Designing a nanobody against a nucleoid-associated protein

How can a binder cover nonpolar side chains without stranding the polar groups beside them? This site on a nucleoid-associated protein from Pseudonocardiaceae poses that problem: its helices mix leucine, isoleucine and alanine with charged residues and amides, while neighbouring strands offer polar side chains and backbone. Every structure and every shift in binding described here comes from computation, with nothing measured.

Target sequence: MRDRQQRLEHMKRTFEEQSAKAGDVQRAMRELRGQGRSPDGAVTVTAAPSGAVVDLQLTEEALRRTPSALRADILSAIQMATQNATQLLDDAVGPITGNRLERIKQGLRHRDPAQEPGDG

Starting nanobody: EVQLVESGGGVVQPGGSLRLSCAASGFTFSNRVMYWYRQAAGIERELIAAILSPTTPLYVDSVKGRFTISRDNSENTMYLQMNSLRAEDTGLYYCATPDQLRPGAGPAYWGQGTLVTVSS

Backbone model:
Amino acid sequence: MRDRQQRLEHMKRTFEEQSAKAGDVQRAMRELRGQGRSPDGAVTVTAAPSGAVVDLQLTEEALRRTPSALRADILSAIQMATQNATQLLDDAVGPITGNRLERIKQGLRHRDPAQEPGDG
Amino acid sequence: EVQLVESGGGVVQPGGSLRLSCAASGFTFSNRVMYWYRQAAGIERELIAAILSPTTPLYVDSVKGRFTISRDNSENTMYLQMNSLRAEDTGLYYCATPDQLRPGAGPAYWGQGTLVTVSS
Repeated sequence: MRDRQQRLEHMKRTFEEQSAKAGDVQRAMRELRGQGRSPDGAVTVTAAPSGAVVDLQLTEEALRRTPSALRADILSAIQMATQNATQLLDDAVGPITGNRLERIKQGLRHRDPAQEPGDG
Repeated sequence: EVQLVESGGGVVQPGGSLRLSCAASGFTFSNRVMYWYRQAAGIERELIAAILSPTTPLYVDSVKGRFTISRDNSENTMYLQMNSLRAEDTGLYYCATPDQLRPGAGPAYWGQGTLVTVSS
């Protein structure tokens, strides 16, 4: 009886700790922002690590470009912003989770479905 | 002309409390992740806490439950409330923020630090 209760309490604590760390990572994925900018500074994009674009700033110089050149600069800036947001995620979350970011990523690739406690 | 200025450090007995402040200027404070780092003698600076949005803090395990990070966006100021201080918390405390265009390699902007000494 006592041994079973102690094992259940340990498993519950471990599960709660992993769920809290996963929750922190999910919040960071929504809240962190990176930026990308064209070489001349005429296009600046702000994006989340997911690739969601949350802001696009164009100068008057950007509006003097051909549609084809402007499109290319915007797409490149989006890619750069997303990559930078992902780097900020790694920088902010890695030290705070210790090595748990790799375990969370590894769990997402090979996770047991019963290990996700509905933090969605 | 990003500037970060820490204050509030001092000498305190084990078990005591201190509140650190970080005054920020030269950037849009409200949408930027902010960090607290600490540096003990002979050791590299270590990230101990981050605050992503007005209400989303992240902590390393060694300070979780004892330290509280917060921000006041109307005053462009971040805080670190440190409770239950231990001798191993002694060190120089820095606030920092990354460059959203060039993350990687750690934060681009740092304050000068405020010293916290925990001794009996």

Numbering runs sequentially along each chain and follows no antibody scheme. All changes are in the binder, whose recognition loops are CDR1, CDR2 and CDR3. Each variant is built on and compared with the baseline, the best design so far, and its changes are discarded unless stated otherwise.

1. Does Y35W + P103T confer improved recognition of the target? Result: No, predicted recognition worsens. In the baseline, Y35 of CDR1 rests against target A92, and P103 of CDR3 lies along target helix residues N84, Q87 and L88. The variant cannot be placed reliably, so either the bulkier tryptophan or the loss of proline's rigid ring could be responsible.

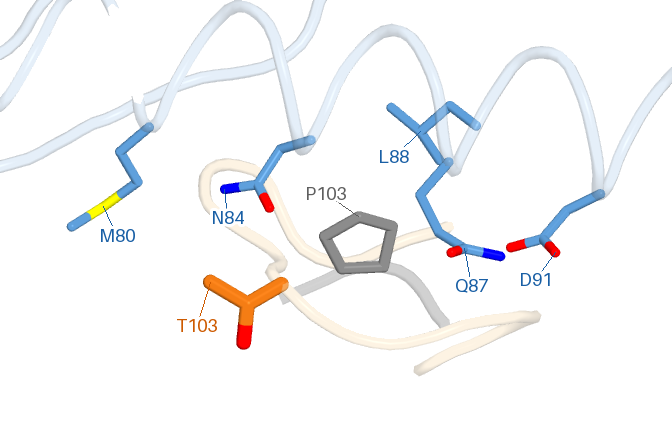
P103T overlaid on the earlier pose near target N84, Q87 and L88, with the old side chain gray, the new one orange and target residues blue. Here and below, any dashes link polar atoms that lie close in one sampled model; only those that persist from model to model count as bonds in the text.

2. How would Q100R + L101A change the interaction with the target? Result: It is predicted to weaken it greatly. In CDR3, Q100 hydrogen-bonds to the backbone of target R33 and Q35, while L101 covers the target strand at Q35, G36 and R37. Alanine is probably too small to supply that cover, and arginine adds positive charge near target arginines, but no dependable pose confirms either explanation.

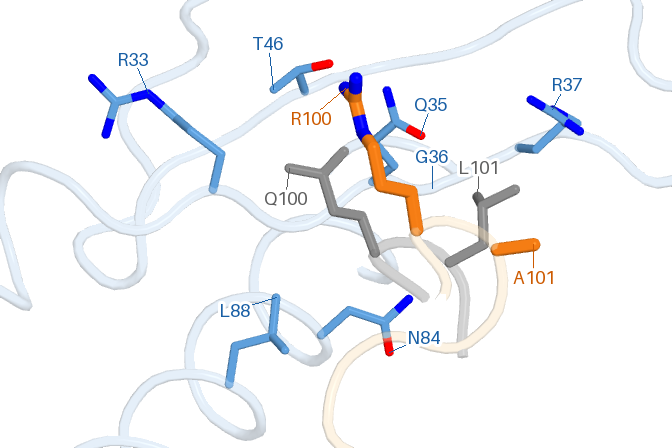
Q100R + L101A overlaid on the earlier pose beside target R33, Q35, G36 and R37.

3. Where does the L58E + Q100H + L101I variant land relative to the baseline? Result: Far below it in predicted binding. L58 of CDR2 ordinarily meets target D24 and I96, so glutamate might face both a like charge and a nonpolar surface. The CDR3 residues against the target strand change too, and with the new placement uncertain, the effects cannot be separated.

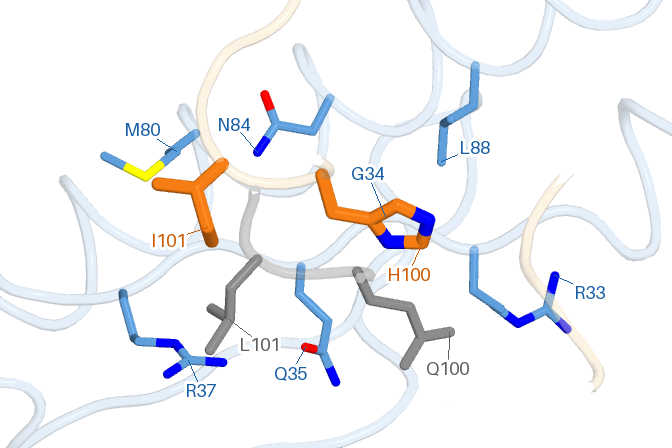
Q100H + L101I with target R33, Q35, R37 and N84.

4. Does S53N + L58I + L101P disrupt the binder's association with the target? Result: Yes, modelled association is severely disrupted. In the baseline, binder S53 only grazes target E31, binder L58 meets target D24 and I96, and the backbone of binder L101 hydrogen-bonds to target N84. Proline restricts the backbone and lacks an amide hydrogen, which makes it a plausible culprit, although the variant has no reliable pose.

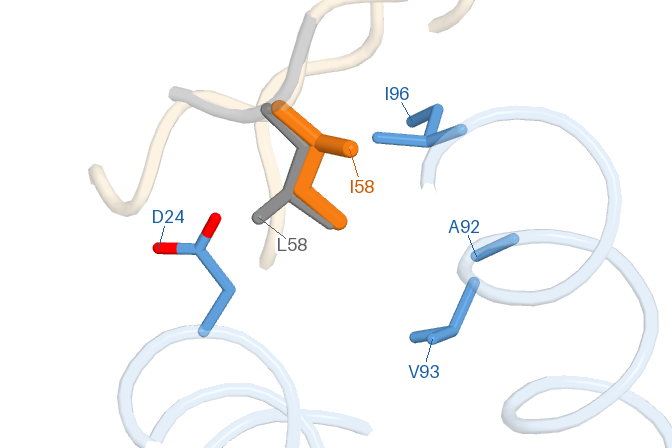
L58I overlaid on the earlier pose near target D24, A92, V93 and I96.

5. Does L101N + P103Y confer improved recognition of the target? Result: No, predicted recognition is much worse. A polar amide replaces the leucine lying on the target strand, and a large aromatic replaces the proline against target N84, Q87 and L88. The new contacts are unresolved, but lost nonpolar cover and crowding at the helix are both possible.

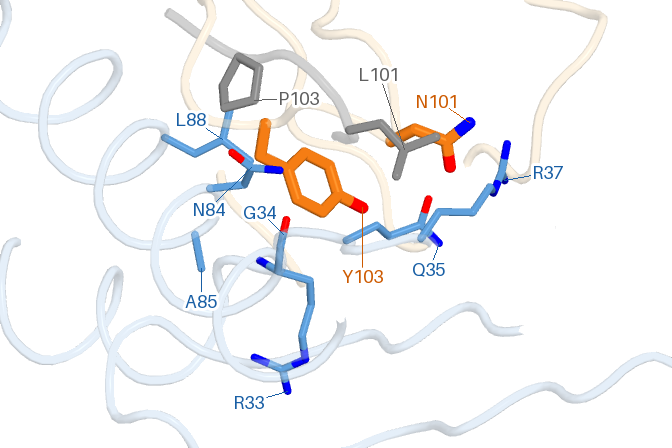
L101N + P103Y overlaid on the earlier pose near target Q35, R37, N84 and L88.

6. How would T56V + L101F change the interaction with the target? Result: It is predicted to strengthen it. Binder F101 retains leucine's contacts with target Q35, G36 and R37, keeps the backbone hydrogen bond to target N84, and also reaches target T44. Its broad ring may suit a strand where glycine leaves room. In CDR2, V56 gives up threonine's hydrogen bond to target E31 but touches target A28 as well as R27. Either change could supply the gain, and both enter the baseline.

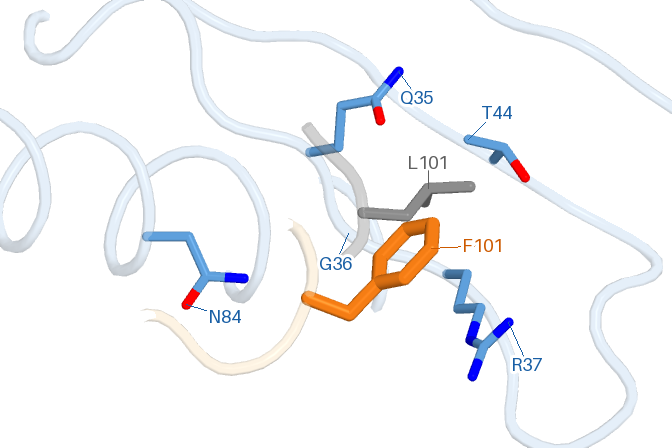
L101F with target Q35, G36, R37, T44 and N84.

7. Where does the V56I + F101I variant land relative to the baseline? Result: Below it in predicted binding. Binder I56 adds contact with target E31, whereas binder I101 keeps target Q35 and R37 but loses G36 and T44. The backbone bond to target N84 survives, suggesting that thinner coverage of the strand contributes to the decline.

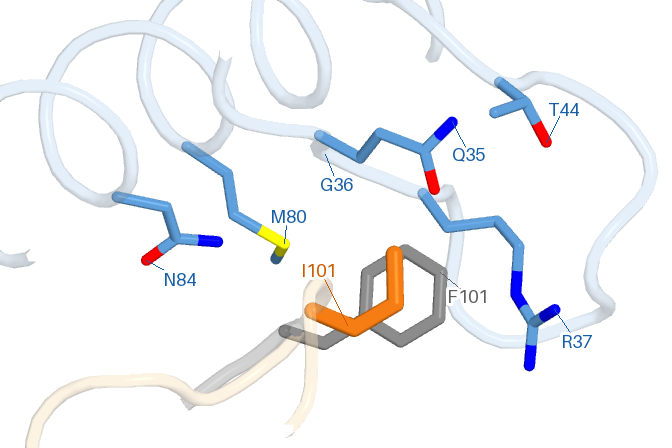
F101I with target Q35, G36, R37, T44 and N84.

8. Does L52M + L58V + A105R disrupt the binder's association with the target? Result: Yes, modelled association is disrupted. In CDR2, M52 keeps target A92 but loses A28 and L32, and the shorter V58 no longer holds target D24, A92 or I96. In CDR3, R105 merely brushes target G107, where alanine had no lasting contact. Reduced nonpolar packing by CDR2 is the likeliest explanation.

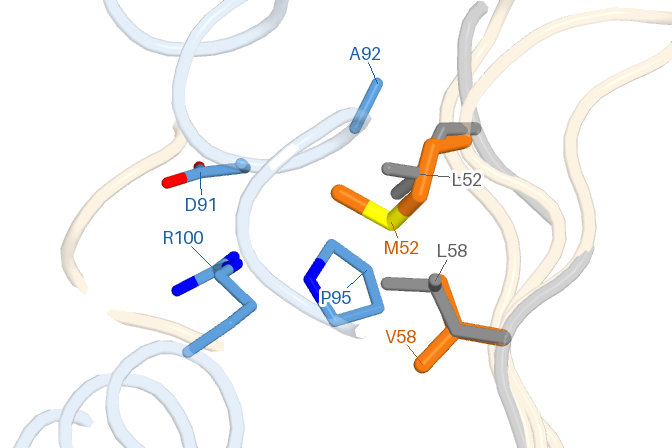
L52M + L58V near target D91, A92 and P95, with the old binder overlaid on the new pose.

9. Does P54E + P98H + R102S confer improved recognition of the target? Result: Yes, predicted recognition improves. E54 in CDR2 loses proline's contact with target E31. In CDR3, H98 sits against target L88 and S102 skims target N84, much as their predecessors do, so the direct contacts explain little. New backbone hydrogen bonds from binder G104 to target Q87 and from binder G106 to target D91 suggest that the loop settles differently. All three changes are carried forward.

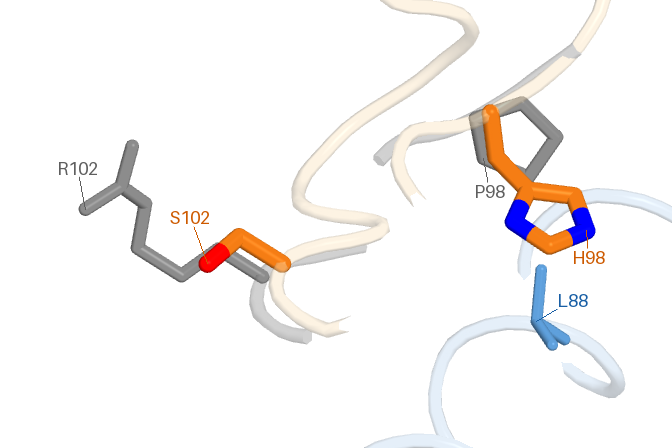
P98H + R102S with target L88.

10. How would F101N + S102I change the interaction with the target? Result: It is expected to weaken it sharply. Binder N101 loses the ring's contacts with target Q35, G36, R37 and T44 and only grazes target N84, while binder I102 finds no steady partner. Neighbouring CDR3 contacts with target Q35 and Q87 also disappear, consistent with phenylalanine helping to seat the whole loop.

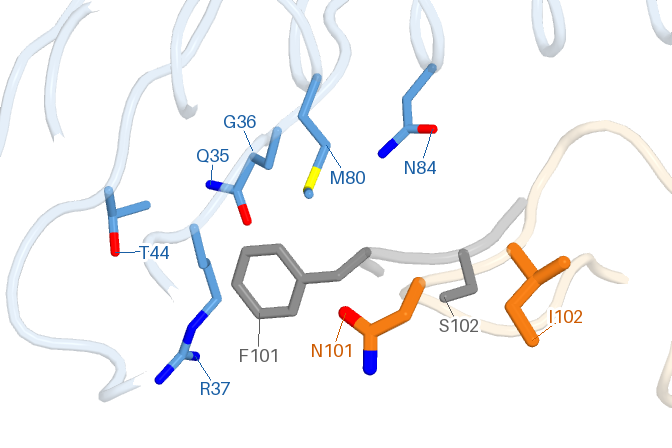
F101N + S102I with target Q35, G36, R37, T44 and N84.

11. Where does the S53K + Y59W + P103L variant land relative to the baseline? Result: Far below it in computed binding. In CDR2, K53 loses serine's faint contact with target E31, and W59 brushes target D24 as well as I96. Binder L103 meets the same helix residues as proline, while binder L52 loses target A28. These modest differences do not account for so large a drop, though lost loop rigidity might contribute.

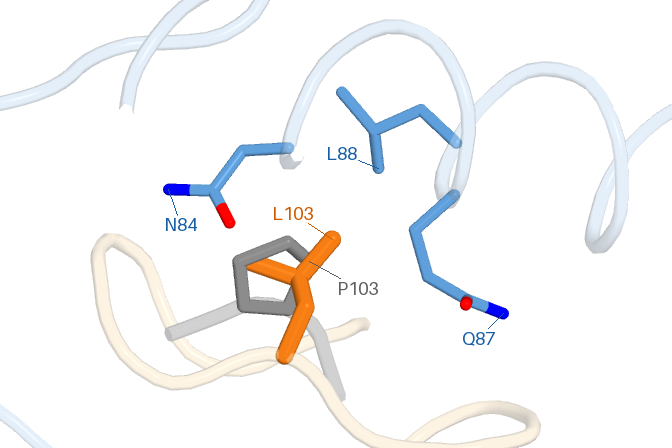
P103L with target N84, Q87 and L88.

12. Does Y59E + A105R disrupt the binder's association with the target? Result: No, modelled association is promoted. Binder Y59 only skims target I96, binder A105 only skims target Q87 and D91, and neither replacement makes a lasting contact. The benefit may be indirect: binder S53 now hydrogen-bonds to target E31 and binder V33 meets target L88, although the salt bridge from binder D61 to target K21 is among the contacts lost. Both changes join the baseline. A105R also appears in the unfavorable variant 8, so its own effect is unclear.

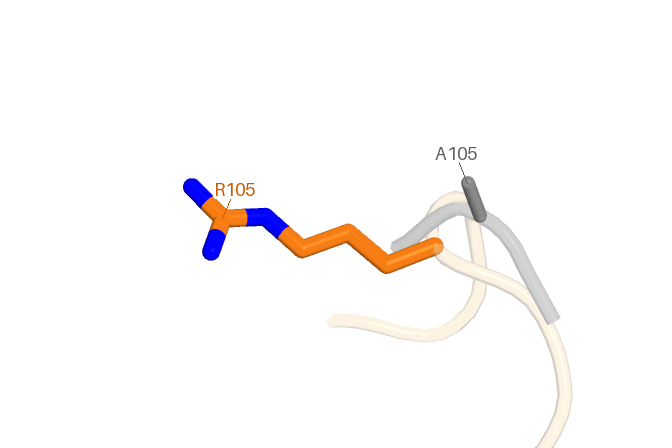
A105R with the old binder overlaid on the new pose and no target residue near enough to draw.

13. Does V33M + L52G confer improved recognition of the target? Result: No, predicted recognition worsens greatly. V33 of CDR1 and L52 of CDR2 together cover a nonpolar patch formed by target L32, L88 and A92. Glycine removes a side chain from that cluster, and methionine may fit poorly in valine's place. Both explanations are tentative because the variant has no trustworthy placement.

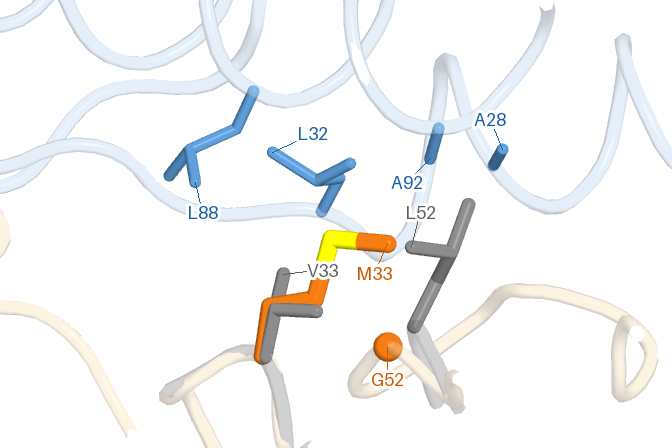
V33M + L52G overlaid on the earlier pose near target A28, L32, L88 and A92.

14. How would V33E + T55I + S102I change the interaction with the target? Result: It is predicted to weaken it severely. Binder E33 would bring a charge against target L32 and L88, and I55 in CDR2 lacks the hydroxyl with which threonine can hydrogen-bond to target E31. Binder S102 has only a glancing contact with target N84 to lose. The first two changes look chemically costly, but the new pose is too uncertain to tell.

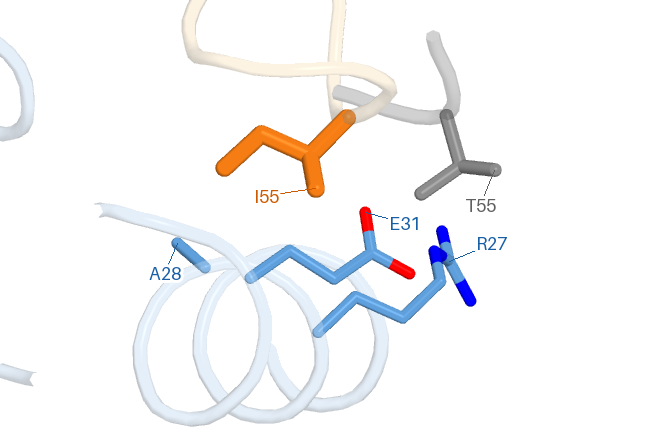
T55I overlaid on the earlier pose near target R27, A28 and E31.

15. Where does the H98S + F101L + S102P variant land relative to the baseline? Result: Far below it in predicted binding. Binder S98 scarcely reaches target L88, where histidine sits firmly. Binder L101 still covers target Q35, G36 and R37 but loses target T44 and the backbone bond to target N84, which binder P102, like serine, only brushes. CDR3 appears to loosen on both helix and strand.

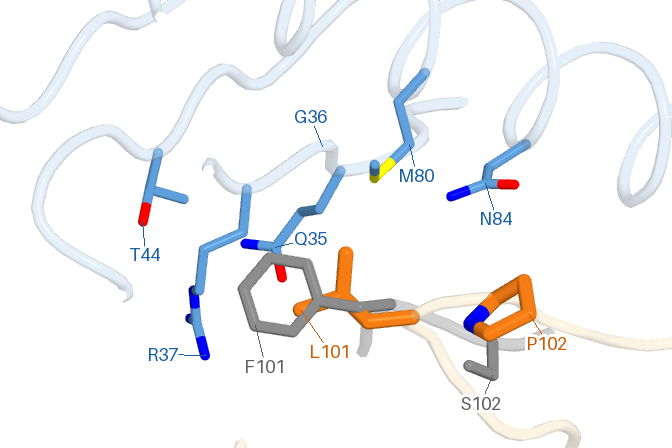
F101L + S102P with target Q35, G36, R37, T44 and N84.

16. Does F101P + P103A disrupt the binder's association with the target? Result: Yes, computed association is heavily disrupted. The binder shifts, and P101 meets target R33, G34, Q35 and T46, leaving G36, R37 and T44. Binder A103 trades proline's packing against target N84 and L88 for a backbone bond to N84. Binder S102 gains backbone bonds with target R33 and Q35, but these apparently cannot offset the losses, which include the bond from binder S53 to target E31.

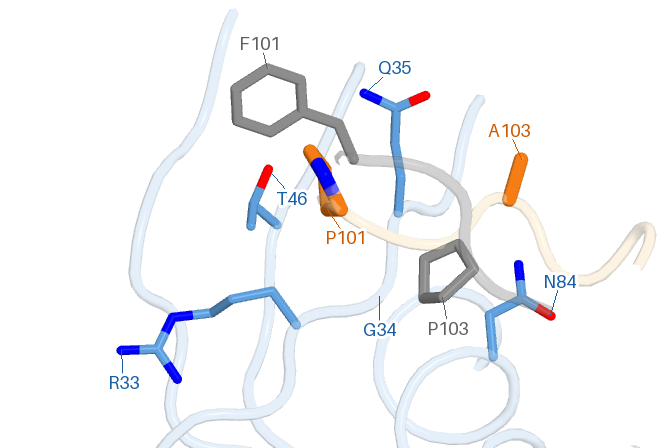
F101P + P103A near target R33, Q35, T46 and N84, with the old binder overlaid on the new pose.

17. Does Q100L + F101L confer improved recognition of the target? Result: No, predicted recognition falls steeply. Binder L100 still lies against target Q35 and bonds to it backbone to backbone, but it lacks glutamine's hydrogen-bonding amide. Binder L101 again falls short of target T44, and binder T55 loses its backbone bond to target R27. Nonpolar character alone seems insufficient along this strand.

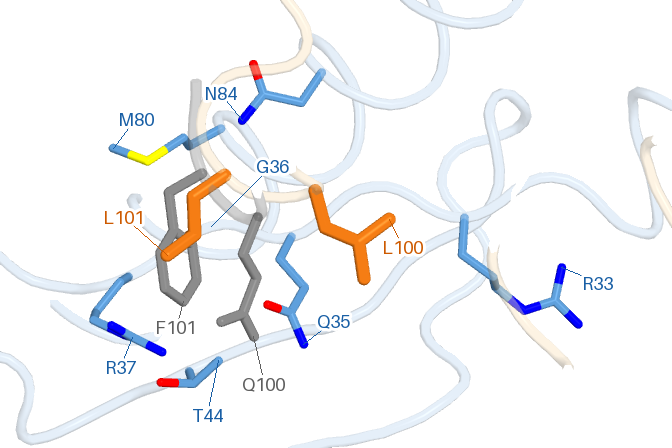
Q100L + F101L with target Q35, G36, R37, T44 and N84.

18. How would L52Y + V56W change the interaction with the target? Result: It is expected to weaken it greatly. Binder Y52 keeps target L32 and A92, and binder W56 reaches those residues in addition to target R27 and A28. However, the pose moves, costing binder S53 its packing with target E31, binder T55 its backbone bond to target R27, and binder H98 its contact with target L88. The larger rings probably push the binder out of register.

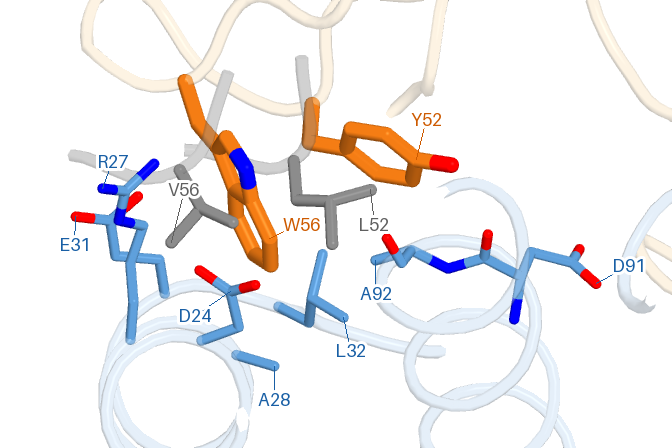
L52Y + V56W with target R27, A28, E31, L32 and A92.

The best design overall is variant 12, which carries P54E + T56V + Y59E + P98H + L101F + R102S + A105R. Its predicted binding is far better than that of the starting nanobody, and its interface is modelled with moderate confidence.

Final sequence: EVQLVESGGGVVQPGGSLRLSCAASGFTFSNRVMYWYRQAAGIERELIAAILSETVPLEVDSVKGRFTISRDNSENTMYLQMNSLRAEDTGLYYCATHDQFSPGRGPAYWGQGTLVTVSS

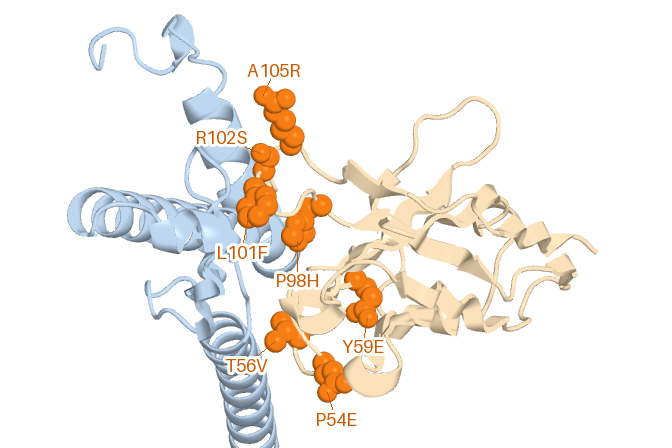
The whole final complex, with the target pale blue, the binder pale orange and side chains that differ from the start as orange spheres.

What does this target want from a binder? Every variant combines changes, so preferences at single positions are inferences. In CDR3, the predictions favor phenylalanine at 101, spanning target Q35, G36, R37 and T44, beside a glutamine at 100 that hydrogen-bonds to target Q35. Against the helix, they favor proline at binder 103 on target N84 and L88, and a side chain at binder 98, such as histidine, that reaches target L88.

In CDR1 and CDR2, the predictions favor moderately sized nonpolar residues, V33, L52, V56 and L58, over target A28, L32, L88, A92 and I96, with the small hydroxyl side chains of binder S53 and T55 serving target E31. The new charges that are retained, at binder 54, 59 and 105, all lie outside steady contact. The predictions argue against replacing the ring at 101 with a smaller side chain, giving up the proline at 103, or putting charges, gaps or bulky aromatics into the nonpolar cluster of CDR1 and CDR2.